A surface that mixes exposed hydrophobic side chains with charged ones poses a double problem: a binder must cover the nonpolar groups without stripping water from charges it cannot pair. The largely helical site considered here, on the sulfurtransferase complex subunit TusC from Zooshikella, is such a surface, and the binder is a 125-residue nanobody. The structures and all effects on binding come from computational prediction, not from measurement.

Target sequence: MAEDAENKTGKAAKKMAVVITRPPYQSLAGKEALDLALVAATFEQSVSLFFMGDGIWQLVKGQQPEAINQKNNSASFGALELYGIEQVYTDASAMKSNNLTVQDFVLATKVTALNELGSLIASHDIIINF

Starting nanobody: QVQLVESGGGSVQAGGSLRLSCAASGRTFSDYIMAWFRQAPGKERENVAVITKNLRVAYYAESVKGRFTISRDNAKNTVYLQMNSLKPEDTAVYYCAAVRFDLDGEEPGPPDIYWGQGTQVTVSS

A model of the two together, with the target as the first chain:
């Protein structure tokens, strides 16, 4: 085997996975995850977002006109691509269980099988859960 | 405009502690996400810690977790970094940053980003 093929140095920026598992109505987790991801992207760190389980609800477009005092953060997540965050994954199993498709979301995502999500998250150097 | 001024840096022996402060002026501090970054000689700047507007700690670098504590006092417009059990590899210039994202409208605006001038931390063996 070639010695160059075994060079697994960390000369590239550390890869950060931000994993969101909680829905918008239970905590500030979505807002805090967005804050971290945008800070990381602004300073040219590699960041990927993973919306798993009930976290997929963070991305669902606003649904109710009468929900004046509970502003949905989904539009804010729609800005991720503009800030250079292109690696946004969603849990295909959770989407199917909740009868959701990418059309329900404020941005296109990489709909990914749960077993692949686990492997992909584990490949990151930094994993932060919200 | 926001000005950020770091203080509290200096020289210390391994195992020691330092507390960095970053005082903000000019604008409402509570609107900003606050972070500490560091840059060692010959290395890229790295994010050390992030604290949200609501006093929640969102991030610590793995290399400092359990040893460093970020905090903020919105009444004093100040963010802190308590650094314990210091190691020679913690030697760097430490910068605070203030960031605000404009995400309230239908179109996001550019972020407001401010940096301090940095404070030197030197940890000797």
């Amino acid at each position: 085997m070639a010695e160059d093929a075994e060079n697994k140095t960390g000369k590239a920026a550390k890869k950060m996975a931000v994993v969101i598992t909680r829905p918008p109505y239970q905590s500030l987790a979505g807002k805090e995850a967005l804050d971290l991801a945008l800070v990381a992207a602004t300073f040219e760190q590699s960041v990927s977002l993973f919306f798993m389980g009930d976290g997929i609800w963070q991305l669902v477009k606003g649904q109710q006109p009468e929900a004046i005092n509970q502003k949905n953060n989904s539009a804010s997540f729609g800005a991720l691509e503009l800030y250079g965050i292109e690696q946004v994954y969603t849990d295909a199993s959770a989407m199917k269980s909740n009868n959701l498709t990418v059309q329900d979301f404020v941005l296109a995502t990489k709909v990914t099988a749960l077993n692949e999500l686990g492997s992909l998250i584990a490949s990151h150097d930094i994993i932060i859960n919200f | 405009q926001v000005q950020l001024v770091e203080s509290g840096g200096g020289s210390v022996q391994a195992g020691g502690s330092l507390r960095l402060s970053c005082a903000a002026s000019g604008r409402t501090f509570s609107d900003y996400i606050m972070a500490w970054f560091r840059q060692a000689p010959g290395k890229e700047r790295e994010n050390v810690a992030v604290i949200t507007k609501n006093l929640r700690v969102a991030y610590y670098a793995e290399s400092v977790k359990g040893r460093f504590t970020i905090s903020r006092d919105n009444a004093k417009n100040t963010v802190y970094l308590q650094m314990n059990s210091l190691k020679p590899e913690d030697t760097a210039v430490y910068y605070c940053a203030a960031v605000r994202f404009d995400l309230d409208g239908e179109e996001p605006g550019p972020p407001d980003i401010y940096w301090g001038q940095g404070t030197q931390v030197t940890v000797s063996s």

Residues are numbered sequentially along each chain, without an antibody numbering scheme. Each design is made from, and compared with, the best so far, called the parent. Swaps are always in the nanobody.

## Design 1: Asp102

The swap p.Asp102Asn neutralizes a residue in the CDR3 loop that only grazes target Tyr83. The predicted effect is neutral, and the parent stays. Asn102 has no consistent contact, and binder Pro108 loses its packing against target Ala79 and Leu82. The charge at position 102 seems to matter little.

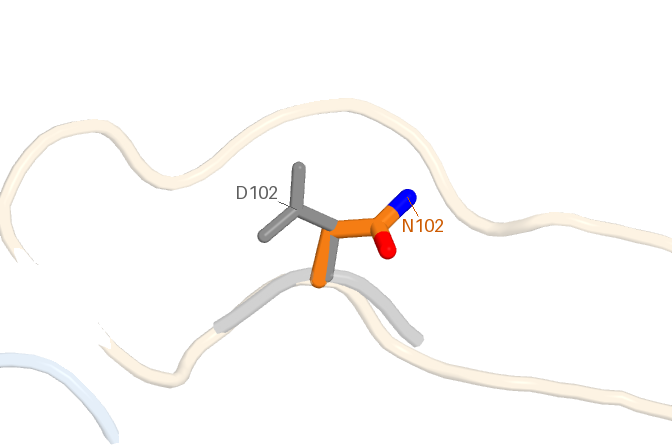
The p.Asp102Asn swap, with no target residue near enough to draw; in all close-ups the old side chain is gray, the new one orange and target residues blue. Each close-up shows one of several predicted models, with close polar atoms joined by dashes; the discussion ignores those that don't recur across predictions.

## Design 2: Ile33 and Pro108

This design combines p.Ile33Val with p.Pro108Thr. Ile33, in CDR1, lies against target Asp35 and Val39, while Pro108, in CDR3, rests on target Ala79 and Leu82.

The pair is disfavored by the calculation and is dropped. No reliable binding geometry emerges, so new contacts cannot be assigned. Valine may reach less far across the helix, or threonine may loosen a loop that proline constrains.

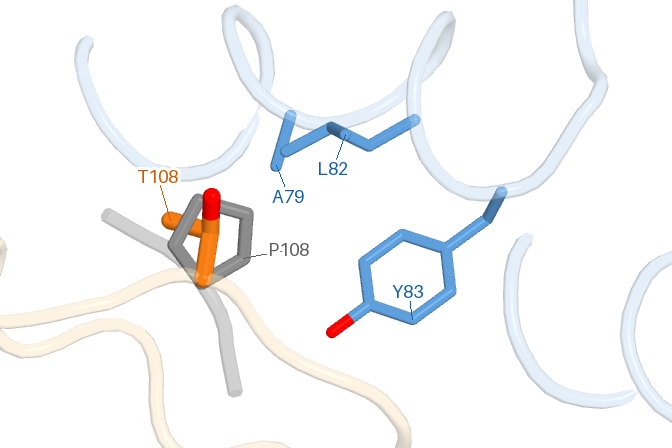
The p.Pro108Thr swap beside target Ala79, Leu82 and Tyr83.

## Design 3: Tyr59 and Leu103

Here p.Tyr59His accompanies p.Leu103Ser. Tyr59, in CDR2, covers a nonpolar patch formed by target Met16, Leu36, Ile126 and Ile128. Leu103, in CDR3, leans on target Tyr83.

The design is predicted to bind far worse and is discarded, with its placement on the target uncertain. Both replacements are smaller and more polar, so a loss of hydrophobic burial is plausible, though it cannot be divided between them.

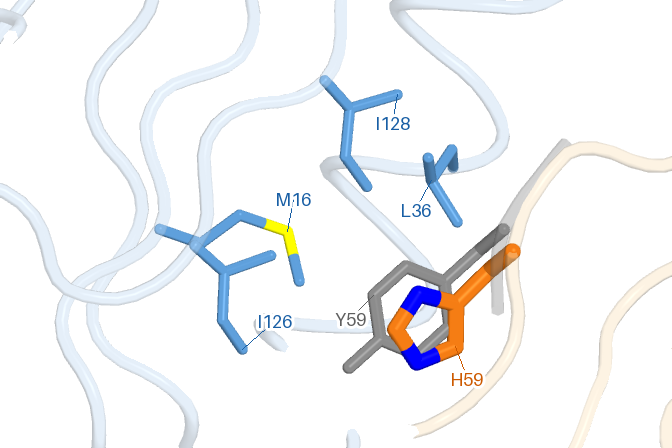
The p.Tyr59His swap with target Met16, Leu36, Ile126 and Ile128.

## Design 4: Ala97 and Asp104

The swaps p.Ala97Phe and p.Asp104Trp put aromatic rings into CDR3. Ala97 has no regular contact with the target, and Asp104 just brushes target Lys71.

The result is computed to be strongly unfavorable, so the parent is kept. There is no dependable model of this complex, and the sparse original contacts do not explain the loss. Either large ring might crowd the loop out of shape.

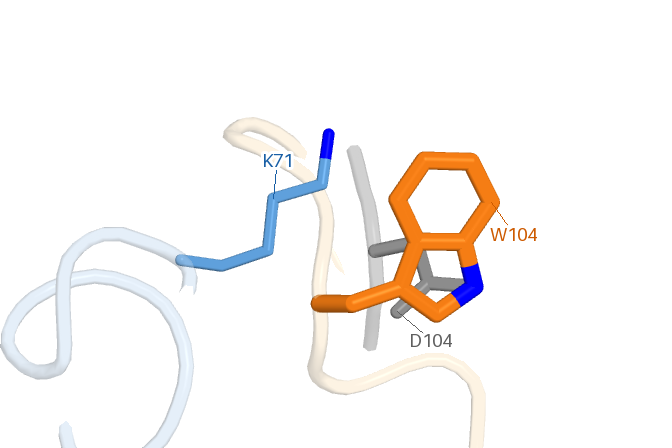
The p.Asp104Trp swap near target Lys71.

## Design 5: Tyr59 and Leu103 again

With p.Tyr59Arg and p.Leu103Ile, the swaps again involve the tyrosine over the target's Met16 patch and the leucine against target Tyr83.

The predicted effect is negative, though less so than in design 3, and neither swap is retained. The binding mode is unresolved. Arginine would bring a charge to a nonpolar surface, which seems the likelier cost, but isoleucine's different branching could also disturb CDR3.

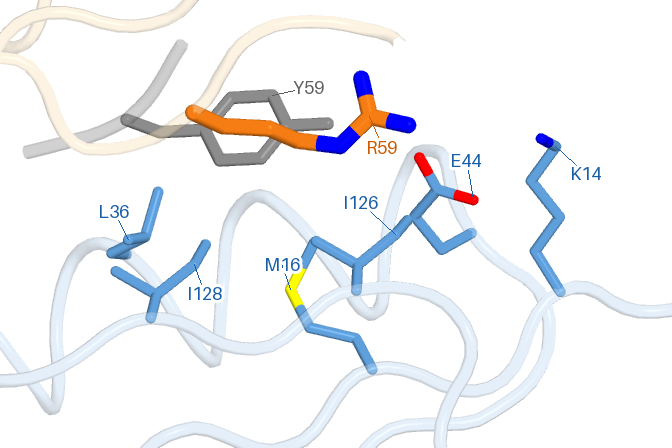
The p.Tyr59Arg swap among target Lys14, Met16, Leu36, Glu44, Ile126 and Ile128.

## Design 6: Lys53 and Val99

Next, p.Lys53Met is paired with p.Val99Asp. Lys53, in CDR2, sits at the edge of contact with target Asp35, and Val99, in CDR3, packs against target Phe43.

The calculation heavily disfavors the pair, which is set aside without a trustworthy pose. Burying a carboxylate against a phenyl ring is probably costly. Removing a positive charge near the target's aspartate may add to the penalty.

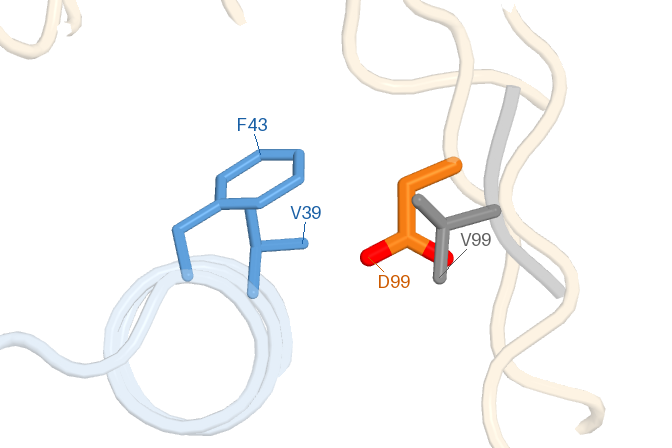
The p.Val99Asp swap next to target Val39 and Phe43.

## Design 7: Tyr59 and Phe101

This design carries p.Tyr59Trp and p.Phe101Asn. Tyr59 covers the target's Met16 patch, and Phe101, in CDR3, contacts target Leu38, Val39 and Tyr83.

Predicted binding is about the same, and the parent remains. Trp59 keeps target Met16 and Ile126 but exchanges Leu36 and Ile128 for Ala40 and Gln45. Asn101 still touches target Leu38 and forms a hydrogen bond to the backbone of target Asp35. Binder Ala35 now meets target Phe43, while binder Val50 loses its packing on target Leu36, and binder Thr52 and Arg56 lose theirs on target Glu32. The interface appears to rearrange, with gains offsetting losses. In this combination at least, position 101 need not be aromatic.

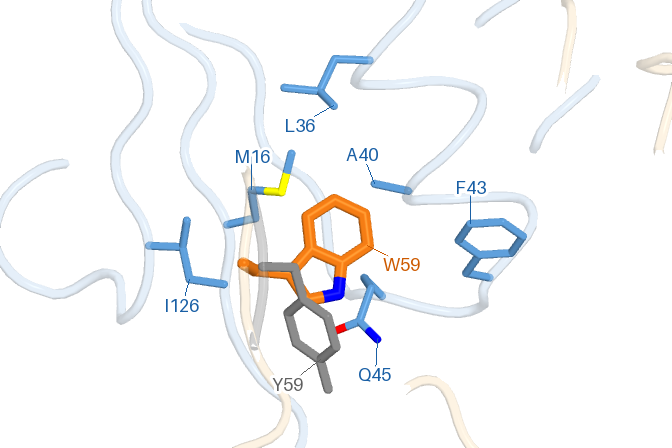
The p.Tyr59Trp swap, with the old binder laid onto the new pose, among target Met16, Leu36, Ala40, Phe43, Gln45 and Ile126.

## Design 8: Pro110

The single swap p.Pro110Glu replaces a CDR3 proline that makes only glancing contact with target Tyr83. The calculation shows no real preference, so the parent is unchanged. Glu110 makes no lasting contact, and its charge probably stays in water.

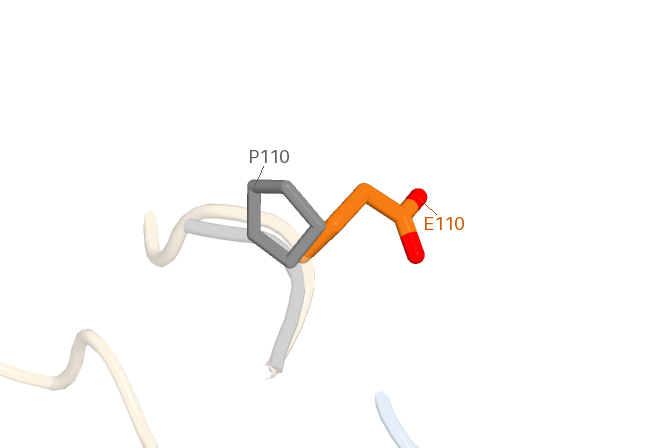
The p.Pro110Glu swap, with no target residue close enough to be shown.

## Design 9: Val50 and Phe101

Here p.Val50Leu joins p.Phe101Asp. Val50, in CDR2, touches target Leu36, and Phe101 lies against target Leu38, Val39 and Tyr83.

The predicted effect is large and negative, and the design is abandoned. It has no well-defined pose. Unlike the similarly shaped asparagine of design 7, aspartate would place a negative charge near target Asp35 and against nonpolar side chains. The longer leucine at position 50 could also crowd the interface.

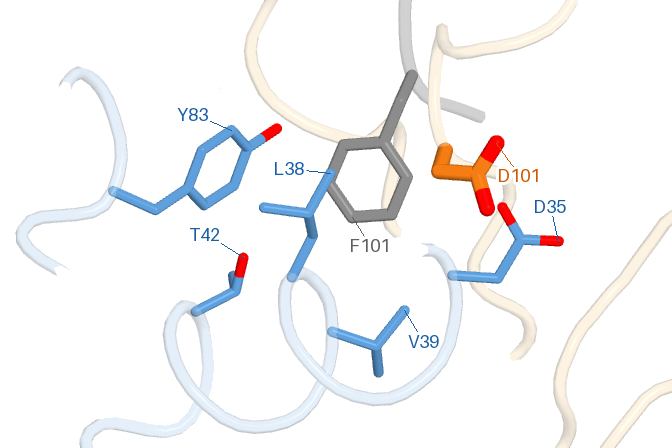
The p.Phe101Asp swap with target Asp35, Leu38, Val39, Thr42 and Tyr83.

## Design 10: Glu107 and Pro111

The swaps p.Glu107Lys and p.Pro111Lys make CDR3 more positive. Glu107 has no stable target contact, whereas Pro111 packs against target Tyr83.

Binding is predicted to be much worse, and both swaps are dropped. No position on the target is assigned with confidence. Losing the proline may remove both a packing surface and a constraint on the loop, although the shift in charge could contribute.

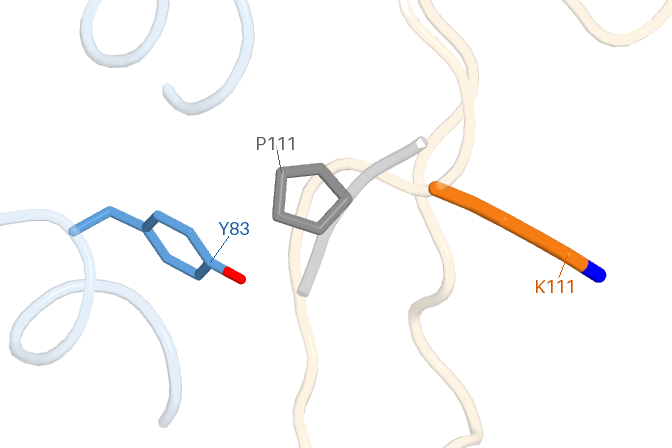
The p.Pro111Lys swap beside target Tyr83.

## Design 11: Phe101 and Pro111

In p.Phe101Met and p.Pro111Tyr, both original residues touch target Tyr83, and Phe101 also covers target Leu38 and Val39.

This combination is computed to be very unfavorable and goes no further. Its contacts cannot be read reliably. Since both replacements offer nonpolar surface, hydrophobicity alone seems insufficient. The change at Pro111, a position also altered in design 10, is a suspect, but neither design isolates it.

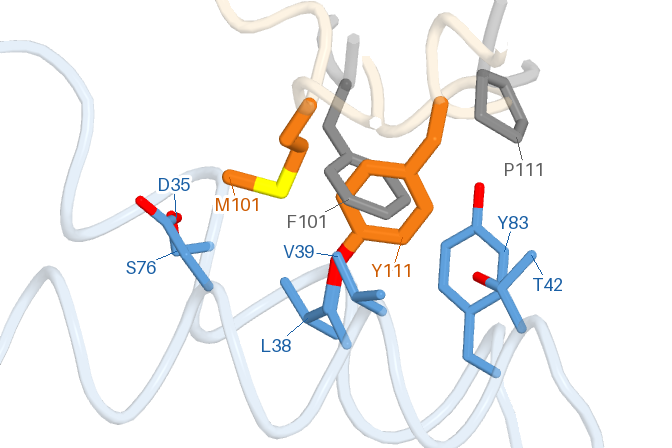
The p.Pro111Tyr and p.Phe101Met swaps with target Asp35, Leu38, Val39, Thr42, Ser76 and Tyr83.

## Design 12: Val99 and Phe101

This design joins p.Val99Leu, at the contact with target Phe43, to p.Phe101Arg, at the contact with target Leu38, Val39 and Tyr83.

It is strongly disfavored by the calculation, leaving the parent in place. The prediction does not settle on a pose. Arginine may be too long or too costly to bury here, even with target Asp35 nearby, and leucine may fit differently from the beta-branched valine.

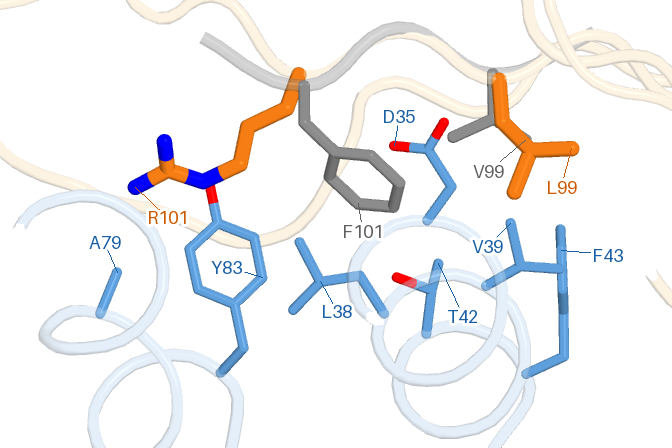
The p.Phe101Arg and p.Val99Leu swaps, with the variant laid onto the earlier pose, beside target Asp35, Leu38, Val39, Thr42, Phe43, Ala79 and Tyr83.

## Design 13: Val99 and Glu107

The swaps are p.Val99Ile and p.Glu107Pro. Val99 rests on target Phe43, while Glu107 makes no regular contact.

The design is predicted to bind better and becomes the parent, carrying both swaps forward. Ile99 only skims target Val39 and Phe43, and Pro107 has no steady partner. Elsewhere, binder Glu44 gains a salt bridge to target Lys11, binder Asp102 a backbone hydrogen bond to target Tyr83, and binder Leu103 packing on target Leu38. Binder Pro108 lets go of target Ala79, and binder Pro111 of target Tyr83.

The new side chains' own contacts do not explain the gain. Proline may stiffen CDR3, or isoleucine may adjust how it sits.

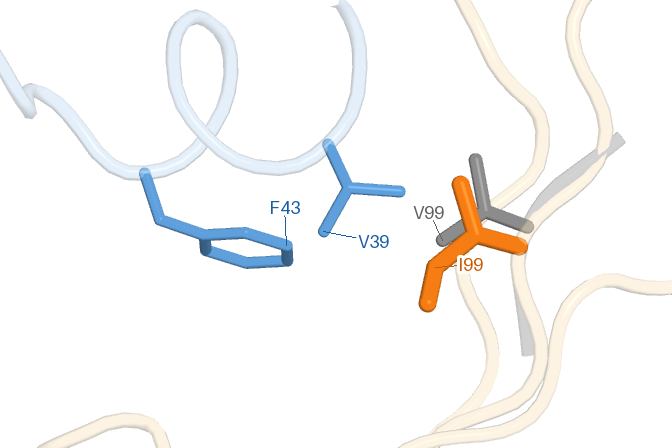
The p.Val99Ile swap next to target Val39 and Phe43.

## Design 14: Ala97 and Gly105

Now p.Ala97Leu and p.Gly105Ser alter CDR3 positions that have no consistent contact with the target.

The predicted effect is positive, and this design takes over as parent. Leu97 reaches target Phe43, while Ser105 finds no lasting partner. Binder Arg56 gains a hydrogen bond to the backbone of target Asn129. The backbone bond from binder Asp102 to target Tyr83 disappears, as does the packing of binder Leu103 on that tyrosine and of binder Ile113 on target Phe43.

Leucine plausibly fills space beside the phenyl ring that alanine cannot reach, and it may fit where the rigid phenylalanine of design 4 does not. A contribution from serine cannot be excluded.

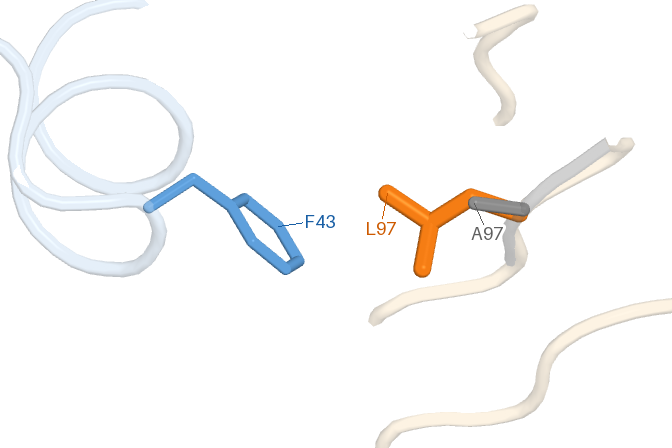
The p.Ala97Leu swap beside target Phe43.

## Design 15: Arg56

The swap p.Arg56Gly removes a CDR2 side chain that packs on target Glu32 and Phe130, forms a salt bridge with that glutamate, and hydrogen bonds to the backbone of target Asn129. It also lies near the like charge of target Arg22.

Glycine is favored by the calculation, giving a new parent. Gly56 hardly contacts target Glu32, but binder Thr52 now hydrogen bonds to it and packs on target Leu36. Binder Val50 shifts from target Leu36 to Val39, binder Ala58 leaves target Leu36, and binder Tyr59 leaves target Ile126.

As this swap stands alone, the gain belongs to it. Relief of repulsion from target Arg22, together with room for CDR2 to settle around target Glu32, probably outweighs the lost salt bridge.

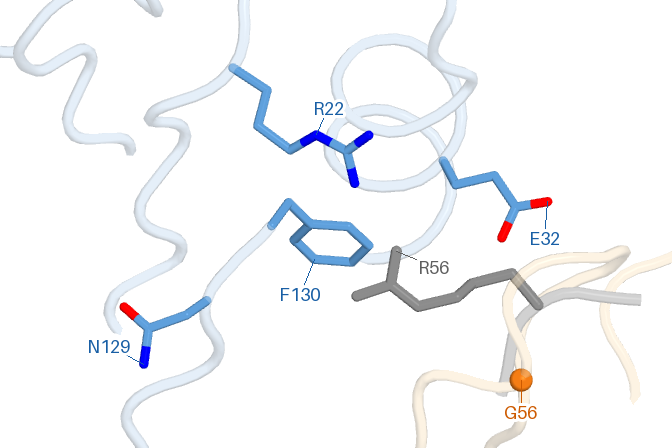
The p.Arg56Gly swap with target Arg22, Glu32, Asn129 and Phe130.

## Design 16: Thr52 and Leu55

This design pairs p.Thr52Ser with p.Leu55Pro in CDR2. Thr52 hydrogen bonds to target Glu32 and packs against it and against target Leu36 and Phe130. Leu55 covers target Leu28 and Glu32, and its backbone hydrogen bonds to that glutamate.

The change is computed to be highly unfavorable, and the parent stands. Ser52 retains only target Leu36, Pro55 has no steady contact, and binder Asn54 loses target Leu28. Proline has no backbone NH to donate and serine lacks threonine's methyl group, so together they probably undo the loop's fit around the carboxylate.

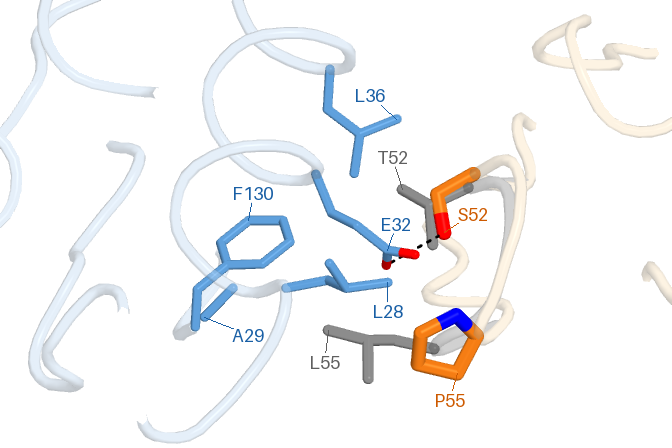
The p.Thr52Ser and p.Leu55Pro swaps with target Leu28, Ala29, Glu32, Leu36 and Phe130.

## What the target asks of a binder

Design 15 is the best overall and is predicted to bind far better than the start, with a confidently modelled interface. It carries p.Arg56Gly, p.Ala97Leu, p.Val99Ile, p.Gly105Ser and p.Glu107Pro.

Final nanobody: QVQLVESGGGSVQAGGSLRLSCAASGRTFSDYIMAWFRQAPGKERENVAVITKNLGVAYYAESVKGRFTISRDNAKNTVYLQMNSLKPEDTAVYYCLAIRFDLDSEPPGPPDIYWGQGTQVTVSS

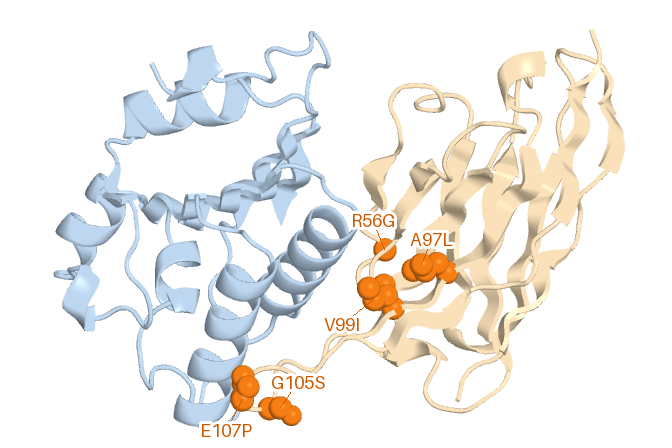
The whole final complex, with the target pale blue, the binder pale orange and side chains that differ from the start as orange spheres.

The predictions favor nonpolar side chains of matching shape over the target's hydrophobic surface. Binder Phe37 and Leu97 cover target Phe43, and binder Ile33 and Val50 meet target Val39. Binder Phe101 spans target Leu38, Val39 and Tyr83, with binder Leu103 on target Leu34 and Leu38 and binder Pro108 on target Ala79 and Leu82. A large aromatic residue at binder position 59 suits the patch around target Met16.

For the acidic residues, the predictions favor precisely placed polar groups. Target Glu32 takes hydrogen bonds from binder Thr52 and the backbone of binder Asn54 and Leu55, while target Asp35 pairs with binder Lys53. Glycine is preferred to arginine at binder position 56, near target Arg22.

The calculations argue against charges at binder positions 59, 99 and 101, replacement of binder Pro111, large rings at binder positions 97 and 104, and disruption of the CDR2 turn around target Glu32. Each of these warnings rests on paired swaps, so the blame on any one residue remains an inference.